Redesigning a minibinder for a Rhizobium oxidoreductase

The surface covered by the binder consisted of exposed strand edges beside a largely hydrophobic helical face, with charged residues around the rim. It belonged to an SDR family NAD(P)-dependent oxidoreductase from Rhizobium.

Target sequence: MTMTTWTITGCSTGLGRSLAEAVLAAGHNAVVTARDVAKVQDLAAAFPDTALAAPLDVTDKEQVARVAAQAQDHFGSVDVLVNNAGYRAAVEEGDDKEVEDLFATNFFGTVSMIKAVVPGMRSRRSGTIFNVSSIAGRLAAPGSGYCAASKNDKTHGRQPGDPRRAATALLELVGKSELPARFLLGSDAVKIVGNELDSQRREIDAWKELSVSSDFQSGERGRDEQAKGNENAEA

Starting minibinder, 73 residues long: MSAFEVFITRLSDDEVSHYDSSDDFSDGFYVQLTPDSLVIEQRFGDGETLRAYMTPNDDFTFSRSNDDVVEVL

Co-folded model of the target and the binder:
């Protein structure tokens, strides 16, 4: 078994917790983090040789540096970084100012984590970074209730997305020789993104004739033809 | 669990992790990680982009392509 070292942000609940559990159960090393480290101490106790619990607020550059150093000093590497903390704890409010501040802070926290682990990954010529994102936040208007409703515990467990199964999928995925740039978690994600892509494809197809009418003709540069395109949209 | 997606970047000698935004309408989180560069870009469905990159001189530059409020969900 080839042991790898994972560093996972936001391990107190949800996908981050389930992923930490799956990684450790598979015999890998993990630095498991939470803003309140007490919430992940049970993982360190259950896996004393392979788990290291650490407090981490990704907006605190000293804590980011410390976690990266702990992974390097204790386990010798960070092979997989999972950025999960920001979106999981993010917005339940419609207040535009608070939403902007939280999102910018979570982006910079993600950047700080990546910056902290990249030198080691470059030195080893090996490393994988997972960045977890909420699909609802990307599709809904800023500050919409859709993302807040998705984070609502009342709907948890009734959705197709089982965090344990999602964690198993990510663990299997990291072992593949080729990885997708974007991986969807659950049937809801597949349906939402699939419908968006279908809609975009229909729009592109509907206007394709006009869109390509700006091309130069054969021989290039447009010398041989005036606007071959026309007003007719072809779907 | 809510509907989530995971953006994945693996270190490569090539620019395997960076997606050229000029050819794609998709939102997402993109990382170009090569021996010589690190570019991190968050794109949103409304066209807003946050970008951070580190040059060989170790300067870390941040830019925002749109002036709209950056929304979180």
């Amino acid at each position: 078994m080839t042991m790898t070292t994972w560093t996972i942000t936001g391990c107190s609940t949800g996908l981050g917790r389930s992923l930490a559990e799956a990684v450790l159960a598979a015999g890998h090393n993990a630095v498991v983090t939470a803003r309140d480290v007490a919430k992940v101490q049970d993982l360190a106790a259950a896996f004393p040789d392979t788990a290291l619990a650490a407090p981490l607020d990704v907006t605190d550059k000293e804590q980011v540096a410390r976690v990266a150093a702990q992974a390097q000093d204790h386990f010798g590497s960070v092979d997989v970084l999972v950025n999960n903390a920001g979106y999981r704890a993010a917005v339940e409010e419609g207040d535009d100012k608070e939403v902007e501040d939280l999102f910018a802070t979570n982006f910079f926290g993600t950047v700080s984590m990546i910056k902290a682990v990249v030198p080691g990954m470059r030195s080893r010529r090996s490393g994988t970074i997972f960045n977890v994102s909420s699909i609802a936040g990307r599709l809904a208007a800023p500050g919409s209730g859709y993302c807040a409703a998705s984070k609502n515990d009342k709907t948890h467990g009734r959705q197709p997305g089982d965090p344990r199964r999602a964690a198993t999928a990510l663990l299997e995925l990291v072992g593949k020789s080729e990885l997708p740039a974007r991986f969807l978690l659950g049937s809801d994600a597949v349906k939402i993104v699939g419908n968006e892509l279908d809609s975009q494809r229909r729009e592109i197809d509907a206007w394709k004739e006009l869109s390509v009418s700006s091309d130069f003709q054969s021989g290039e540069r447009g010398r041989d033809e005036q606007a071959k395109g026309n007003e007719n949209a072809e779907a | 669990m809510s509907a989530f997606e995971v953006f994945i970047t693996r270190l490569s000698d090539d620019e395997v992790s960076h997606y050229d935004s000029s050819d794609d309408f998709s939102d997402g989180f993109y990382v170009q990680l090569t021996p010589d560069s690190l570019v991190i870009e968050q794109r949103f469905g409304d066209g807003e982009t946050l970008r951070a990159y580190m040059t060989p001189n170790d300067d870390f530059t941040f830019s925002r392509s749109n002036d709209d409020v950056v929304e979180v969900l």

Every structure and every change in binding was predicted by computation, and none was checked by experiment. Each round mutated the incumbent, the best design so far, and its mutations were carried forward only if the variant did better.

Round 1. Carrying R10P and Q42V, the binder was predicted to attach less firmly. Its R10 had hydrogen-bonded to target T128 and the backbone of V174 and K176, while its Q42 had rested on target F107. The variant could not be placed reliably. Proline lacks a backbone NH and may have disrupted the first strand, though Q42V could also have contributed.

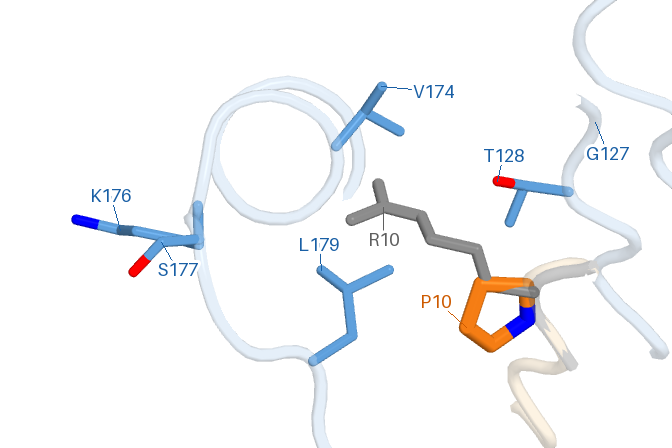
R10P near target T128, V174 and K176, with the old side chain in gray, the new one in orange and target residues in blue. In every panel, a dashed line is a polar contact in that particular model; only those that persist from model to model count as bonds in the text.

Round 2. Next came F7S with R64E, which tended to worsen predicted binding. Serine kept the backbone hydrogen bond to target N131 but lost the ring's packing against S133 and R182. Reversing the charge at binder position 64 removed a salt bridge to target E100. Either loss could have mattered.

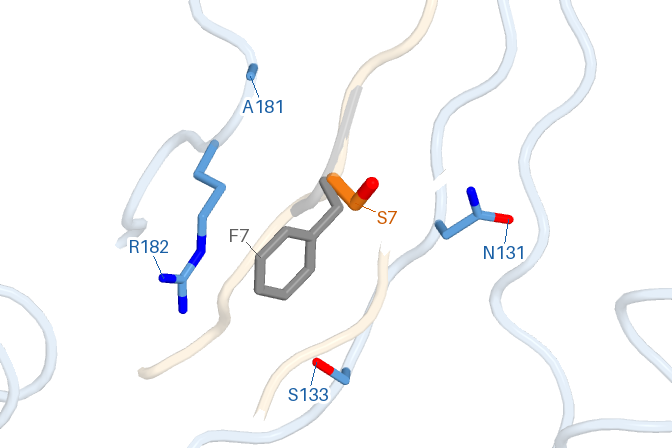
F7S beside target N131, S133 and R182.

Round 3. Given F7W and A52W, the model expected diminished binding. Binder W7 still met target R182 but left S133, and binder W52 kept target V111 but left F107. The binder's F62 also lost F107, suggesting that the bulky rings disturbed the fit around them.

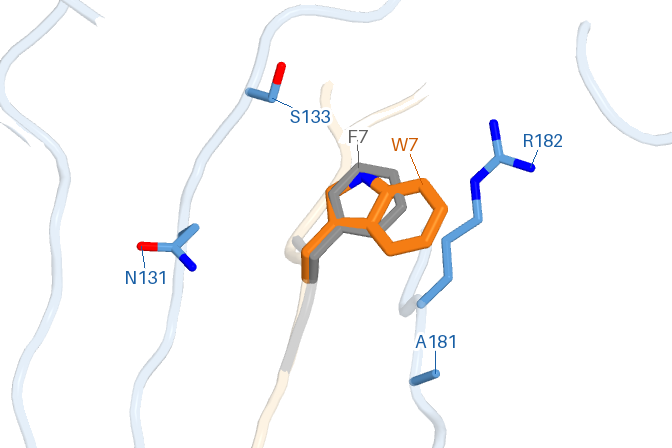
F7W beside target N131, S133 and R182.

Round 4. With T9D and E71D, the binder was expected to hold on less tightly. Its position 9 kept a backbone hydrogen bond to target I129, and position 71 had no lasting contact before or after. These contacts did not explain the result, although aspartate's poor fit to strands might.

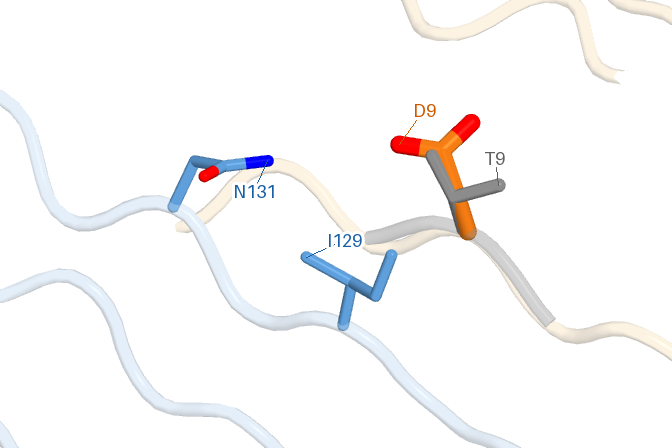
T9D beside target I129 and N131.

Round 5. The pair V69H and E71V tended to leave predicted binding about where it was. Both sat on the binder's sixth strand, and neither engaged the target steadily in either form, which probably explained the indifference. The incumbent stayed.

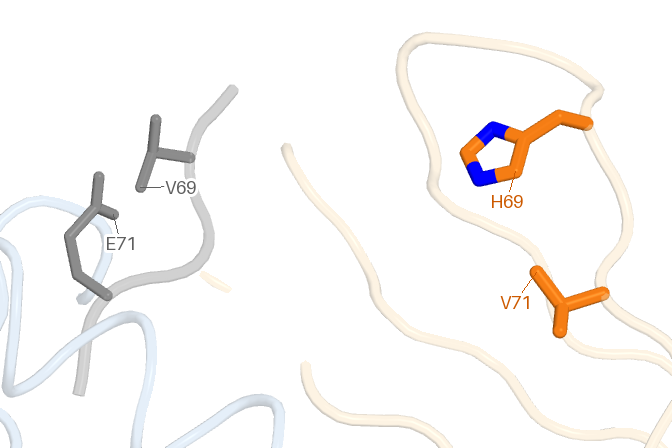
E71V and V69H, with the old binder laid onto the new pose and no target residue near enough to draw.

Round 6. Given E5Y, T34R, I40M and V70Y, the model expected essentially unaltered binding. Binder Y5 traded salt bridges with target R138 and R182 for packing against those residues, L184 and V193. Binder M40 kept target V111 and I114 but lost F107. The binder's R34 retained a backbone bond to target R122, and its Y70 made no lasting contact. Gains and losses may have cancelled.

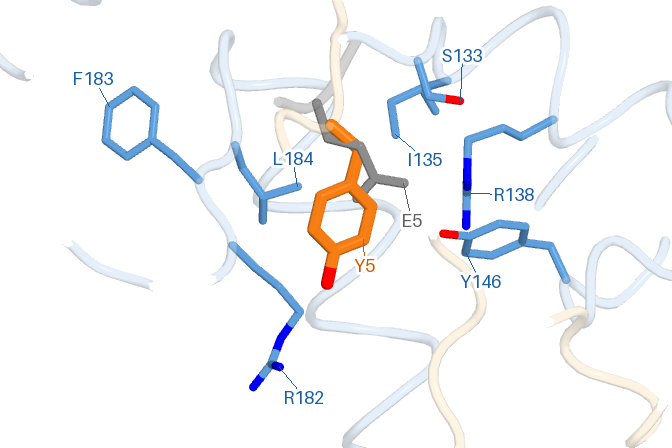
E5Y among target I135, R138, R182 and L184.

Round 7. Carrying F4L, E5L, F7T and L33I, the binder was predicted to attach more firmly, and it became the incumbent. On its first strand, L4 stayed against target V132, S134 and L185 while leaving R88 and S133. Binder L5 gave up its salt bridges for packing against target R182 and L184, and binder T7 exchanged ring packing for a hydrogen bond to the backbone of target N131. Binder I33 still touched target V118. Compact side chains may have suited the paired strand, but no mutation could be credited separately.

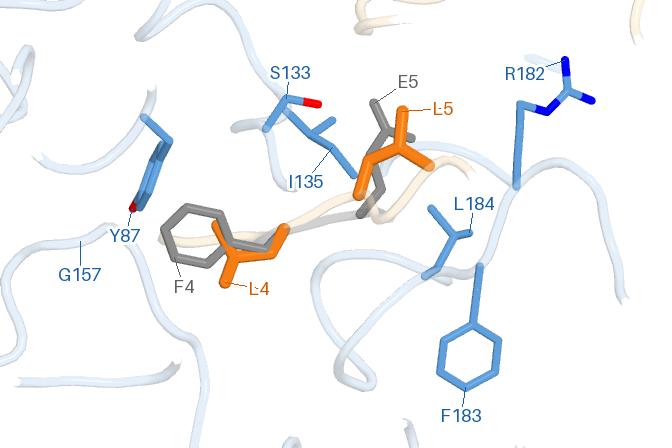
F4L and E5L among target S133, I135, R182 and L184.

Round 8. Then came T9I with I40K, which greatly worsened predicted binding and left the binder's placement uncertain. Binder T9 had paired through its backbone with target I129, and binder I40 had nestled among target F107, V111 and I114. Since methionine had been tolerated at position 40 in round 6, burying a charge was a plausible cause, though T9I could not be excluded.

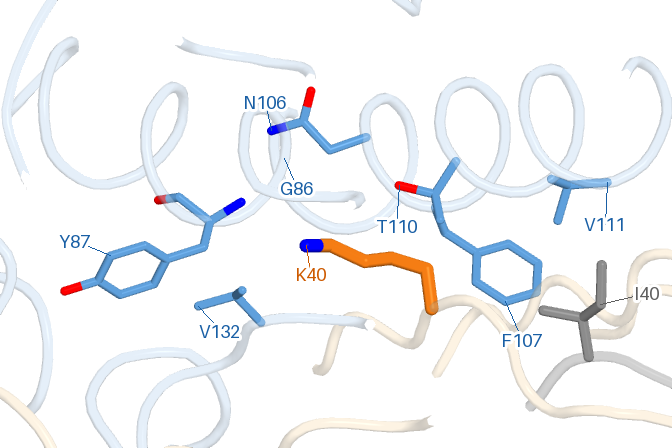
I40K near target F107, T110 and V111, with the variant laid onto the earlier design's pose.

Round 9. Given S26P and D27N, the model expected improved binding, and both were kept. Binder D27, on the second strand, had only grazed target S134, whereas asparagine settled against I135. Loop position 26 had no steady contact either way, and binder E48 gained a salt bridge to target R138. A neutral side chain may have been easier to bury, or proline may have steadied the loop.

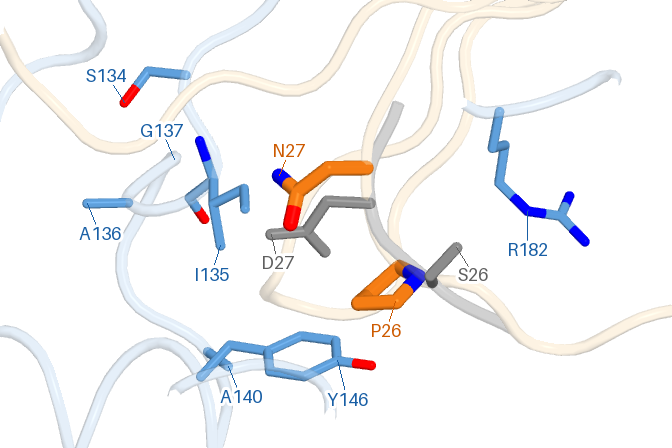
D27N and S26P near target S134, I135 and Y146.

Round 10. With L11M and R43E, the binder was predicted to attach about as firmly as before, so neither was kept. Methionine added contacts with target R125 and S126, and R43E removed a positive charge from beside target R182. However, binder E15 lost its salt bridge to target R125, and binder D24 approached the like-charged target E196, perhaps offsetting any benefit.

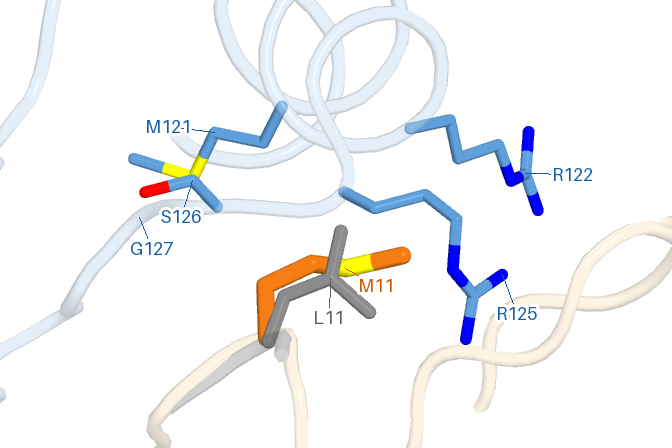
L11M beside target M121, R122, R125 and S126.

Round 11. The loop mutations F25Y and P26W tended to weaken modelled binding. Binder F25 had lain against target R182 and V193, but tyrosine merely brushed Q200. Binder W26 took over the vacated patch and also reached target L184. Covering it from the neighbouring position may have required a less favorable loop shape.

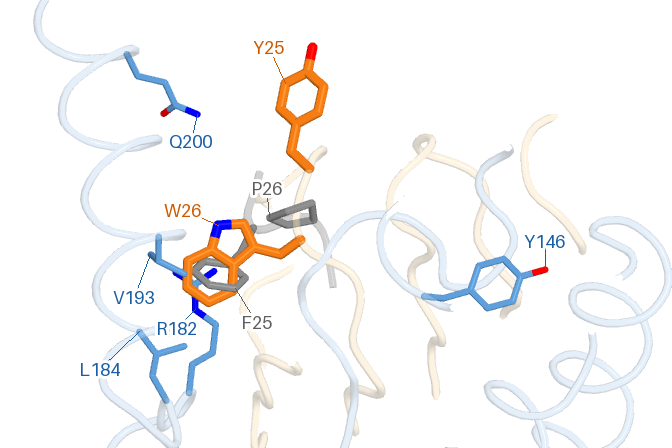
P26W and F25Y near target R182, L184, V193 and Q200.

Round 12. Given I8L and F29E, the model expected sharply diminished binding and found no dependable arrangement of the complex. Binder I8 had fitted against target F130, L179 and P180, and binder F29 against target F107, T110 and N131. Replacing that ring with a charge seemed the likelier cause, although the milder I8L was not tested alone.

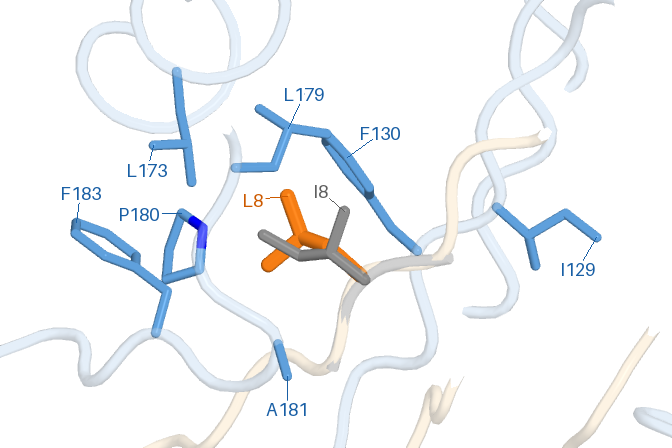
I8L among target F130, L173, L179 and P180.

Round 13. Carrying R10K and E15D, the binder was expected to hold with about equal firmness, and the incumbent remained. Lysine stayed against target L179 without arginine's hydrogen bonds, and the shorter aspartate lost the salt bridge to target R125. These polar contacts appeared dispensable, hinting that round 1 had involved more than lost side-chain hydrogen bonds.

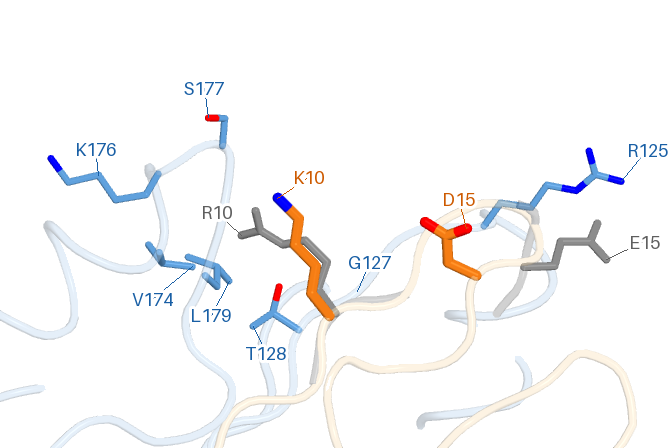
R10K and E15D near target R125, T128 and L179.

Round 14. Next were E15G and L50Y, which tended to improve predicted binding and were carried forward. On the binder's fourth strand, Y50 kept target F107, added A104 and hydrogen-bonded to R138. Glycine gave up the salt bridge to target R125. Tyrosine plausibly suited a hydrophobic patch with a polar edge, though the two effects were not separated.

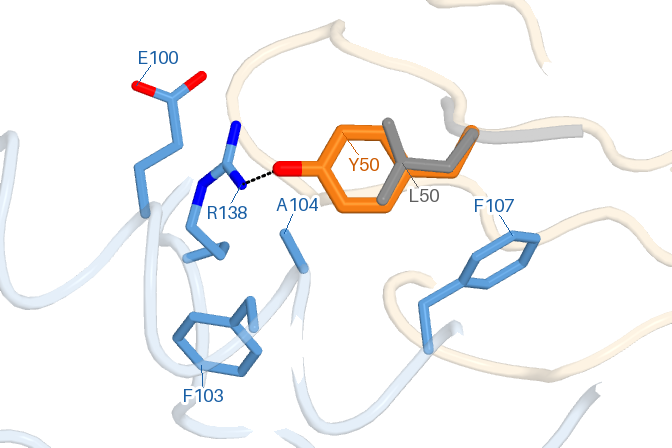
L50Y beside target A104, F107 and R138.

Round 15. Given V6I, I8F, F25L and P35K, the model expected weaker binding. Binder I6 exchanged packing against target L185 for V132 and F183, while binder F8 lost its backbone bond to target A181. Binder L25 let go of target R182, L184 and V193, and binder position 35 still only skimmed target R122. Crowding along the strand or the uncovered patch could have been responsible.

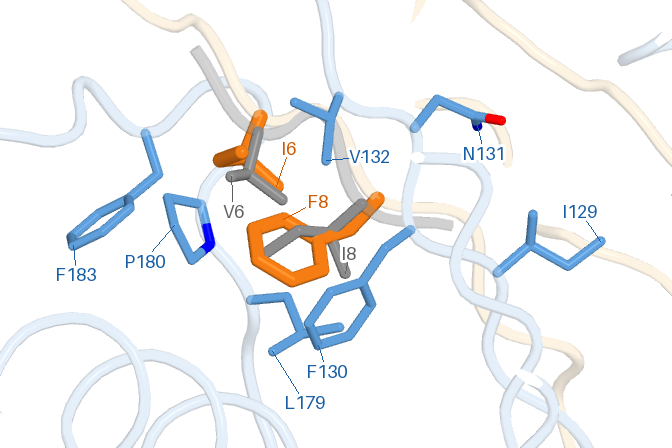
I8F and V6I among target F130, V132, L179 and F183.

Round 16. With Q42F and R64E, the binder was predicted to attach less firmly. Phenylalanine met target F107, as glutamine had, while binder E64 lost the salt bridge to target E100. R64E had now appeared in two poorer variants, which implicated the charge reversal without isolating it.

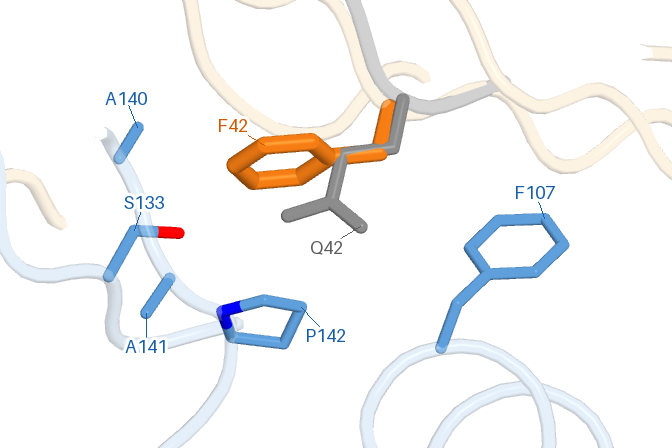
Q42F near target F107, A140 and A141.

Round 17. The combination of I33Q and F44H made predicted binding far worse. Binder Q33 lost the hydrophobic contact with target V118 that both leucine and isoleucine had made. Binder H44 kept target F103 but traded R138 for A104, and binder L5 and T7 lost hydrogen bonding to the target strand. More polar side chains probably suited one or both sites poorly.

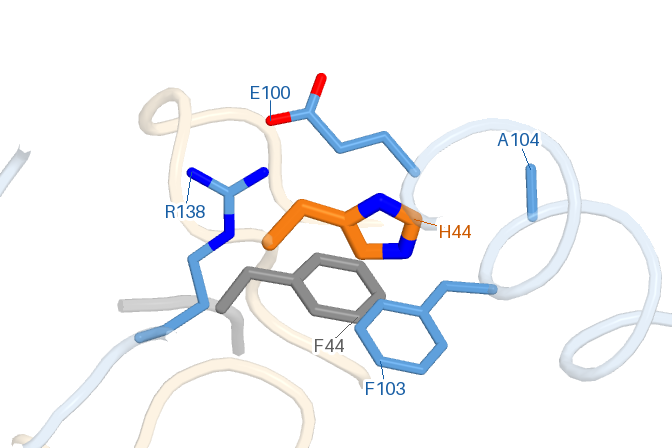
F44H near target F103, A104 and R138.

The best design overall came from round 14 and was predicted to bind far better than the start. It carried F4L, E5L, F7T, E15G, S26P, D27N, L33I and L50Y.

Final sequence: MSALLVTITRLSDDGVSHYDSSDDFPNGFYVQITPDSLVIEQRFGDGETYRAYMTPNDDFTFSRSNDDVVEVL

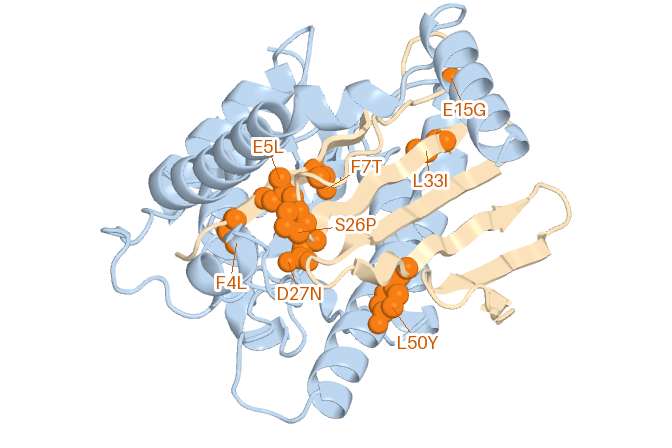
The whole final complex, with the target in pale blue, the binder in pale orange and side chains that differ from the start as orange spheres.

So what did this target want? The predictions favored a first strand whose backbone paired with target I129 to S133 on one side and A181 to L185 on the other. Along it, they favored moderately sized hydrophobic side chains at binder L4, L5, V6 and I8, with a hydrogen-bonding threonine at position 7.

Against the helical face around target F103, F107, V111, I114 and V118, they favored aromatic residues at binder positions 29, 44 and 50 and aliphatic ones at 33 and 40. The preferred design also had F25 covering target L184 and V193, a neutral N27 bonding to the target backbone, and a positive R64 facing target E100.

The predictions argued against charges at binder positions 29 and 40, polar replacements at 33 and 44, an acid at 64, proline or aspartate within the first strand, and oversized rings at 7, 8, 26 and 52. Because every round combined mutations, each of these preferences remained an inference.